Mutations in a minibinder against CcmG1

The target was CcmG1, from Bacteroidota.

Target sequence: MKQLRHLLFAAAFAVSGFSSAQTGAVEGLNVGNIAPEIAMQNPNGDTIRLSSLRGKLVLIDFWASWCGPCRMENPNVVKAYKKYKDSFFTNGDGFVVFNVSLDREGGKEAWKSAIAKDSLNWPYHVSDLKWWQNAAAQKYQVYSIPTNVLIDENGIIVAKNLRGASLDKALEMQLDKDPESIRKKEKLREEKAKEAGKKKKKTGTAKKATTAPVKEAVKQDKQ

Starting binder sequence: KLLKKIKKIFKEILPPALERIKQVLKRAKENPEEISEETAIEKIKTILKQAKGEFFFEVKKLL

Predicted starting complex, target first:
Amino acid sequence: MKQLRHLLFAAAFAVSGFSSAQTGAVEGLNVGNIAPEIAMQNPNGDTIRLSSLRGKLVLIDFWASWCGPCRMENPNVVKAYKKYKDSFFTNGDGFVVFNVSLDREGGKEAWKSAIAKDSLNWPYHVSDLKWWQNAAAQKYQVYSIPTNVLIDENGIIVAKNLRGASLDKALEMQLDKDPESIRKKEKLREEKAKEAGKKKKKTGTAKKATTAPVKEAVKQDKQ
Amino acid sequence: KLLKKIKKIFKEILPPALERIKQVLKRAKENPEEISEETAIEKIKTILKQAKGEFFFEVKKLL
């Protein structure tokens, strides 16, 4: 009885450890690690989770409305977003930006104003309004801003601190260049779009976003 | 008075910067292969430059 309990306990511990090793990358802050989860509210109070963006290349961008160098870099991020948002990558379908703001309590309006003024037209904007005590910034060990991390479709860190031309180069390096692979990904994207359209029709007659990020950020060049 | 408000801004900005500097120094001590002395100094310079920018951003609101 006693030896059986110790054996079961040891087996359970060993299985847990083995399962962690077999699931691939370990959570951490280095290239090759799984980026830690971020779950934080957008300006409307809705919680957005970093993990909801699996399948895409994601730039996690730590910034703030009061950060001059961040504001100067934002046009480069917008340019990359417009260029790559619909690209196929070897390790992701599409590109999005996930902004974590280190604005303070009482800085919510400055935060929203900066998003608008800098044309950060995508929905993934989060903050806890805790300045340098921001929970994600603490978890990611962010000592200064701007700071960013690029993650792939599985949340694996592929690059860090991409600025200016480095951002474009890193995204270019991830592009899928195999025509057959691209055709397969195009078909899959089209199938997902049809499925989302079916759910939109079935769930209501009003325009209902089937994904949270399609608000105004894409704008789609309708004009 | 304006000077009193400027002193208050300084007192708010400096402690978080010092805390980040302490964290850099702690990690450099614990992980010398990852964070050399030279790298730690550059991180500290960046933190101080950031704090300076924050300070003047707040001061400009008063003027």

All structures and binding outcomes were computed predictions, with no experimental measurements behind them.

The first candidate was I13Q+E54F. On the binder's first helix, I13 lay against target W131, while E54 on the second helix touched target W66 and W132 and hydrogen-bonded to W131 and W132. The pair was predicted to be strongly destabilizing for binding. No reliable bound arrangement emerged. Making a hydrophobic contact polar and removing hydrogen-bond acceptors could each have hurt, and the starting sequence remained the working design.

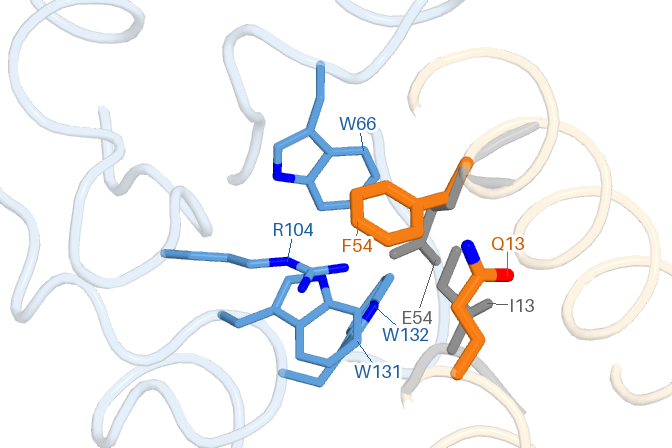
I13Q+E54F is overlaid on the earlier pose, with old side chains in gray, new ones in orange, and target W66, R104, W131 and W132 in blue. Each close-up shows one of several predicted models, with close polar atoms joined by dashes; the description keeps to bonds found in a majority of the models.

R20Y replaced a first-helix arginine that rested against target W132 and Y143 and hydrogen-bonded to the Y143 backbone. Predicted affinity fell sharply relative to the working design. The binder could not be placed with confidence, perhaps because a rigid tyrosine could not reproduce arginine's flexible reach to that backbone.

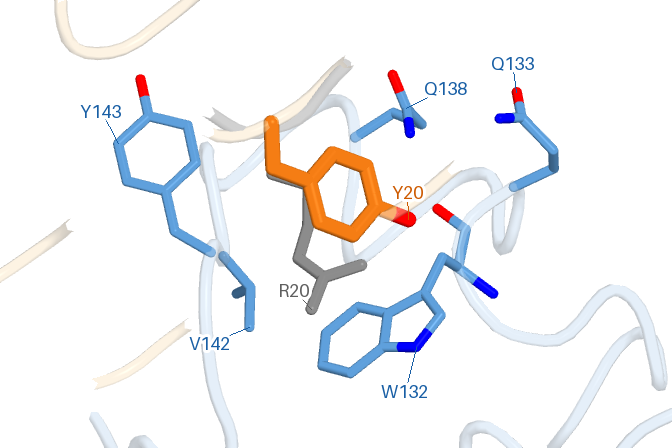
R20Y is overlaid on the earlier pose beside target W132, Q133, Q138, V142 and Y143.

T46I+E54Q changed two second-helix residues: T46, which grazed target S144, and E54, which contacted target W66, W131 and W132. The mutations likely disfavored complex formation, and by a wide margin. No dependable complex was modelled. Glutamine kept glutamate's size without its charge, suggesting that the acid mattered, although T46I could also have been responsible.

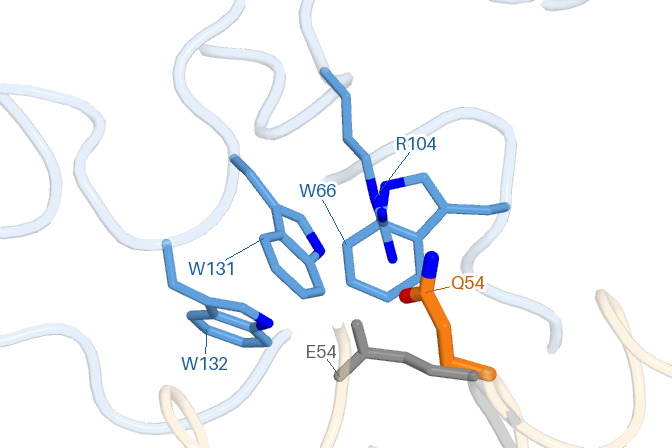
E54Q is superimposed on the earlier pose among target W66, R104, W131 and W132.

Q23K altered a first-helix glutamine that lay against target Y143. Predicted binding was better than that of the working design. The lysine kept that contact and added a hydrogen bond to target Q138, probably because its long chain could lie along the ring while presenting an amino group beyond it. Q23K was carried forward.

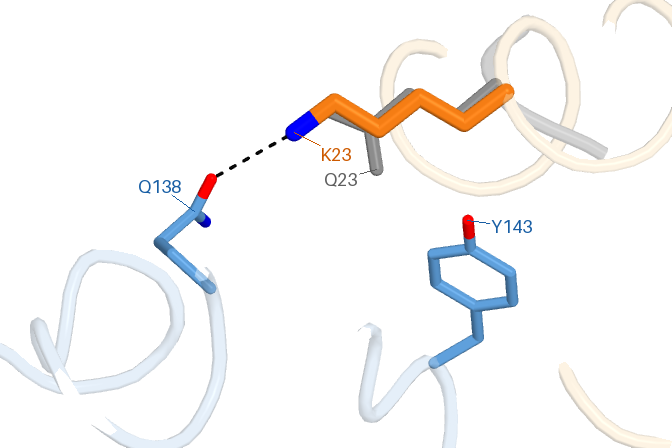
Q23K is shown with target Q138 and Y143.

E19Q+R27M changed two first-helix residues, of which E19 hydrogen-bonded to target Q133 and R27 both touched and hydrogen-bonded to target Q141. The computed verdict was that the pair destabilized binding. Binder Q19 kept the bond to target Q133, whereas M27 lost target Q141 and settled against Y143. The missing hydrogen bond was a plausible cause, though the mutations were not tested separately.

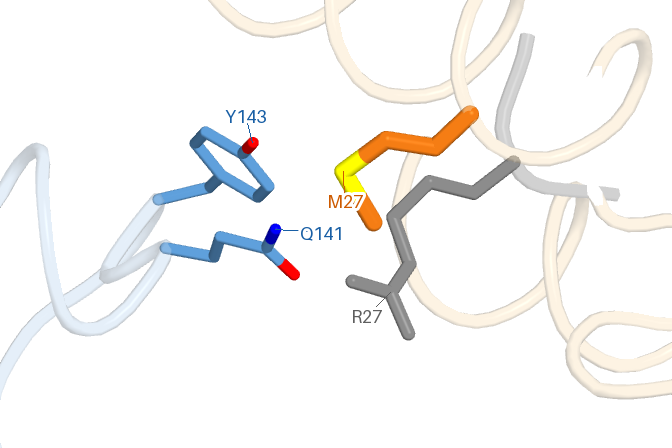
R27M is shown with target Q141 and Y143.

Q50N+E54D shortened two second-helix side chains by one carbon each. Q50 had touched target W132 and hydrogen-bonded to the backbone of target I145, and E54 had engaged target W66, W131 and W132. For this candidate, predicted affinity rose.

Binder N50 kept glutamine's contacts and also nestled against target I145. Binder D54 gave up target W132, kept W66 and the hydrogen bond to W131, and formed a salt bridge with R104. Elsewhere, binder T46 gained contact with target S144, and binder E58 with target R104. Three binder-to-target interactions disappeared: the E12 bridge to R104, the P16 contact with W132 and the K23 bond to Q138. The shorter polar residues may have seated the second helix more closely, but neither could be credited alone. Both entered the working design.

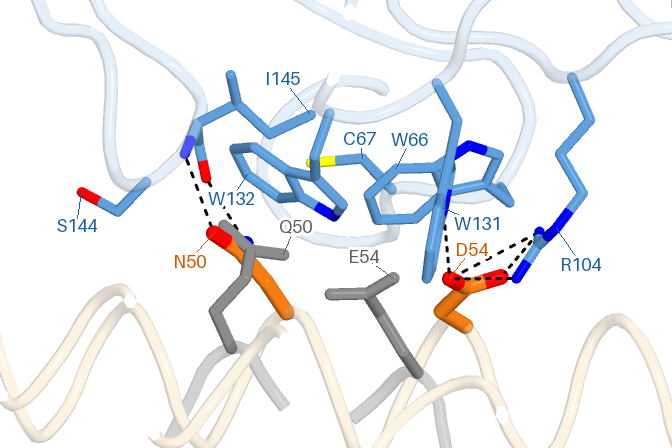
Q50N+E54D is shown with target W66, C67, R104, W131, W132, S144 and I145.

P16G+N50Q replaced the first-helix proline touching target W131 and lengthened N50, which contacted target W132 and I145. The combination was predicted to strongly disfavor complex formation. It gave no trustworthy pose. Glycine may have cost both packing and helix stability, and glutamine, although tolerated earlier beside binder E54, may have fitted less well beside D54.

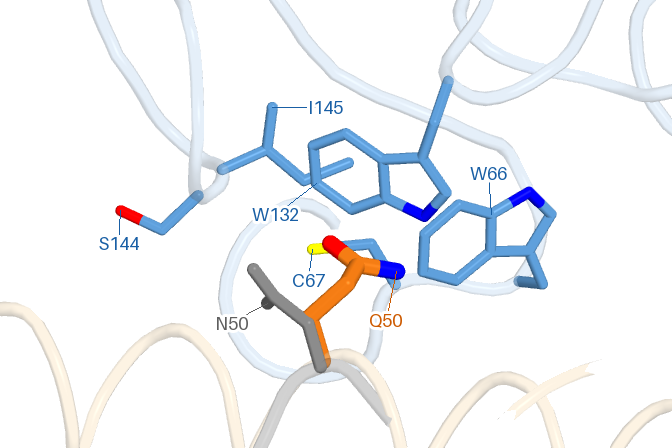
N50Q is overlaid on the earlier pose with target W66, C67, W132, S144 and I145.

T46Y+F57I changed the second helix where T46 met target S144 and F57 met target W66. Modelled binding was far worse than that of the working design. The binder's placement became uncertain. Tyrosine might have crowded the surface near target S144, or isoleucine might have been a poor substitute for an aromatic ring against tryptophan.

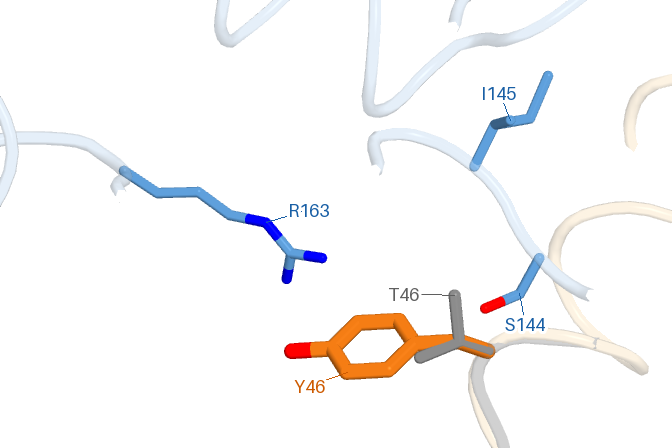
T46Y is superimposed on the earlier pose near target S144, I145 and R163.

T46S+D54W trimmed the threonine beside target S144 and replaced the aspartate that engaged target W66, R104 and W131. The prediction classed this change as severely destabilizing for binding. No convincing complex was found. Tryptophan could not supply the salt bridge and was probably too bulky, though a contribution from T46S could not be excluded.

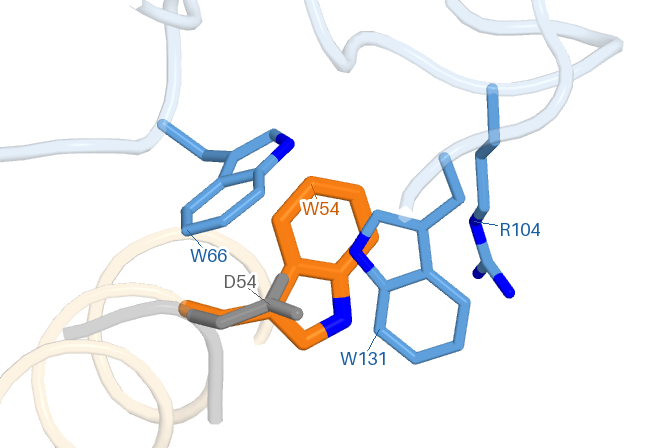
D54W is shown with target W66, R104 and W131.

D54L changed only that aspartate, which touched target W66, bridged to R104 and hydrogen-bonded to W131. Expected affinity fell relative to the working design. Leucine touched all three target residues but made neither polar interaction. Binder E12 regained its bridge to target R104 and binder N50 reached target W66, while binder E58 lost its contact with the arginine. Hydrophobic packing apparently could not replace a carboxylate here.

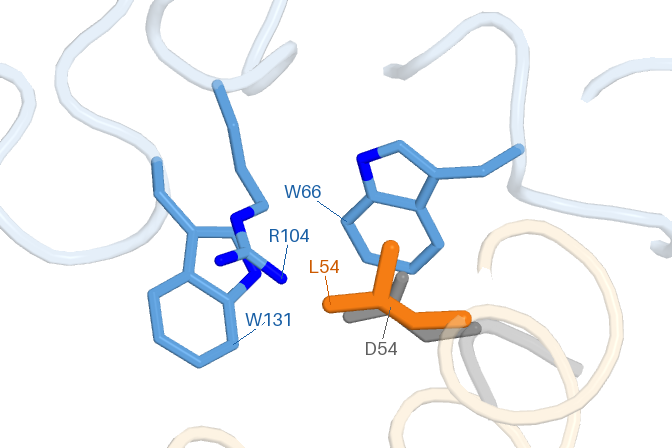
D54L is shown among target W66, R104 and W131.

I13D+F57L altered one residue on each helix, I13 against target W131 and F57 against target W66. The pair likely disfavored complex formation to a large degree. No bound position could be assigned reliably. A charge at a hydrophobic contact and the loss of aromatic packing were both possible causes.

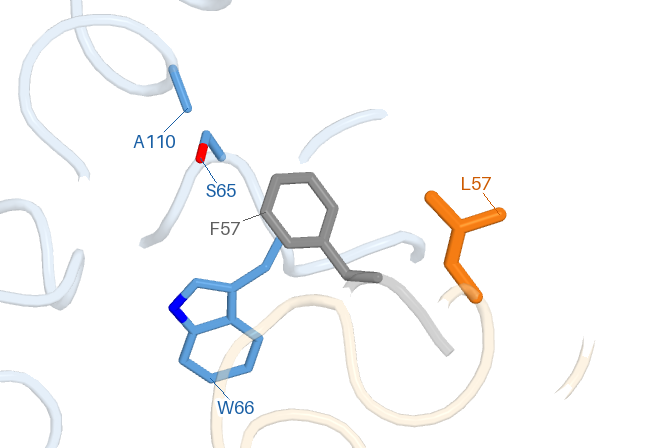
F57L is overlaid on the earlier pose beside target S65, W66 and A110.

P16A+T46N replaced the first-helix proline against target W131 and the second-helix threonine against target S144. Computed binding was better than that of the working design. A16 retained the contact with target W131, while N46 only brushed target S144. Binder E12 gained a salt bridge to target R104 and contact with W131, and binder N50 gained target W66. Alanine suits a helix better than proline and may have helped position the nearby E12, but its effect was not separated from that of T46N. Both mutations were kept.

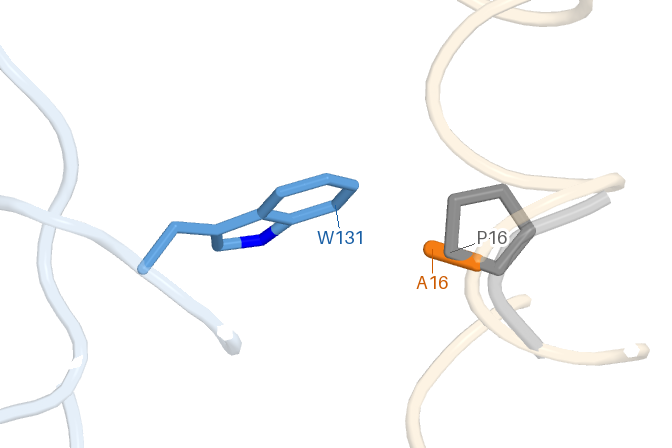
P16A is shown beside target W131.

R27V+E58A changed the first-helix arginine hydrogen-bonded to target Q141 and the second-helix glutamate that lay against target R104 in a salt bridge. Predicted affinity dropped steeply. The candidate had no well-defined bound pose. Neither new side chain could make the old polar interaction, which probably explained the loss.

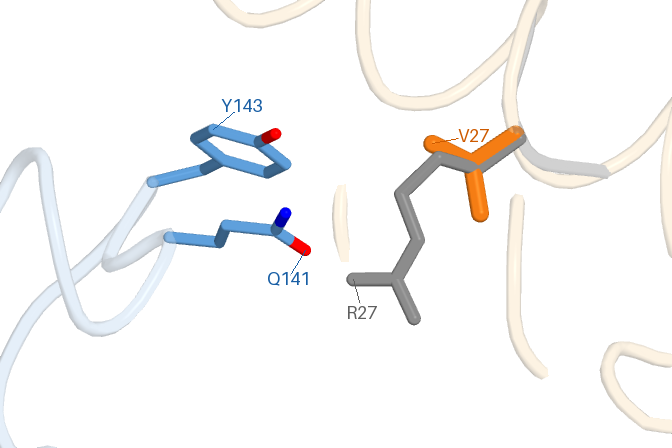
R27V is superimposed on the earlier pose with target Q141 and Y143.

A16K+E58D enlarged the residue touching target W131 and shortened an acid paired with target R104. These mutations were expected to weigh heavily against complex formation. No reliable interface emerged. Lysine may have been too long or too positive for its surroundings, and aspartate may have fallen short of the arginine.

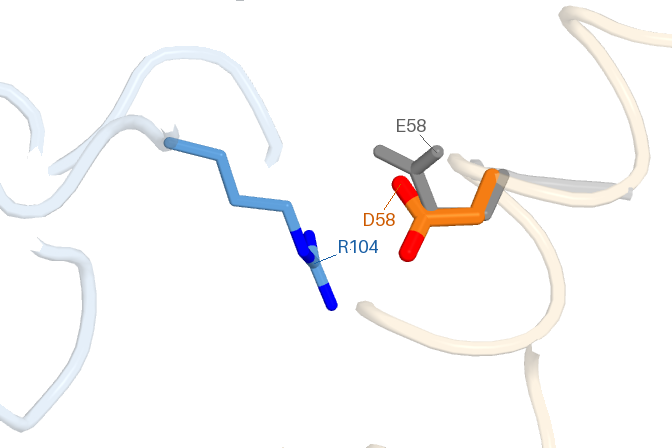
E58D is overlaid on the earlier pose beside target R104.

E12W+K23E changed two first-helix residues. E12 had bridged to target R104 and touched W131, and K23 had rested on target Y143. Predicted binding was much worse than that of the working design. The binder's position was unresolved, and either the removal of a salt-bridging acid or the charge reversal at position 23 could have been the cause.

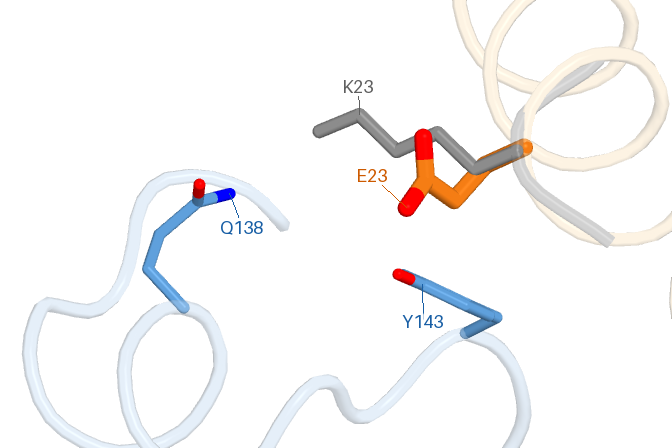
K23E is superimposed on the earlier pose near target Q138 and Y143.

L14V+R27K, also on the first helix, changed a leucine with no consistent target contact and the arginine hydrogen-bonded to target Q141. The predicted effect on binding was about neutral. V14 likewise made no lasting contact, and K27 kept the hydrogen bond, suggesting that either long basic residue could serve. The working design was left unchanged.

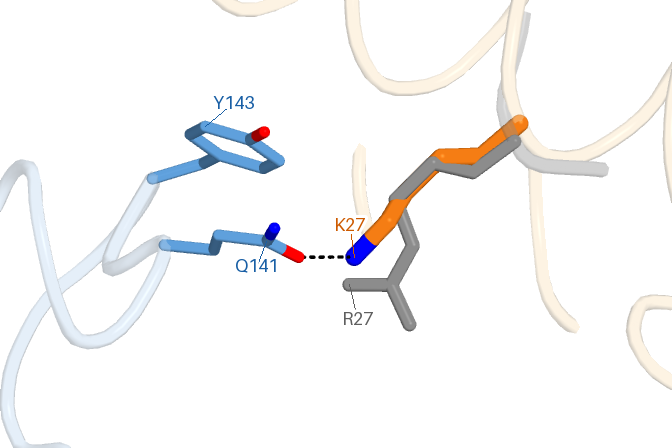
R27K is shown with target Q141 and Y143.

The best design overall carried P16A+Q23K+T46N+Q50N+E54D. It was predicted to bind far better than the starting design, and its interface was modelled with confidence.

Final binder sequence: KLLKKIKKIFKEILPAALERIKKVLKRAKENPEEISEETAIEKIKNILKNAKGDFFFEVKKLL

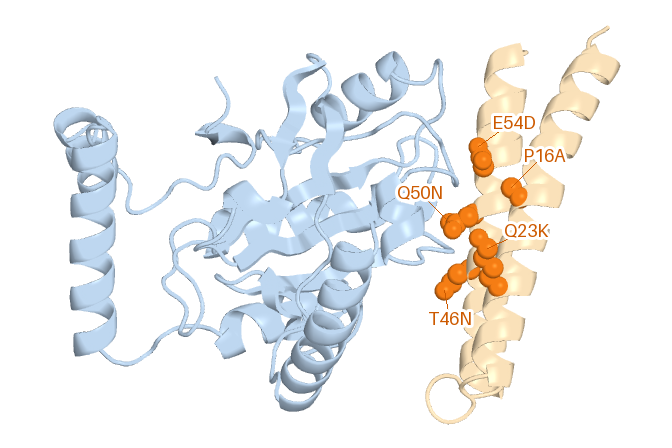
The whole final complex is shown with the target in pale blue, the binder in pale orange, and side chains that differ from the start as orange spheres.

The predictions favored a binder that met target W66, W131 and W132 with both hydrophobic and short polar side chains. In the binder, this meant hydrophobic I13 and small A16 against target W131, aromatic F57 against target W66, and N50 hydrogen-bonding to the backbone of target I145. Acids at binder positions 12, 54 and 58 surrounded target R104, with the clearest evidence for aspartate at 54. Target Y143 was covered by binder R20, K23, V24 and I47, with R20 also bonding to its backbone, and either arginine or lysine at binder position 27 reached target Q141.

The predictions argued most directly against tyrosine at binder position 20 and leucine at 54. Paired mutations gave less certain grounds to avoid other uncharged residues at 54, polar residues at 13, glycine or lysine at 16, an acid at 23, nonpolar residues at 27, bulky hydrophobic residues at 46, aliphatic residues at 57, and replacement of the glutamates at 12 and 58.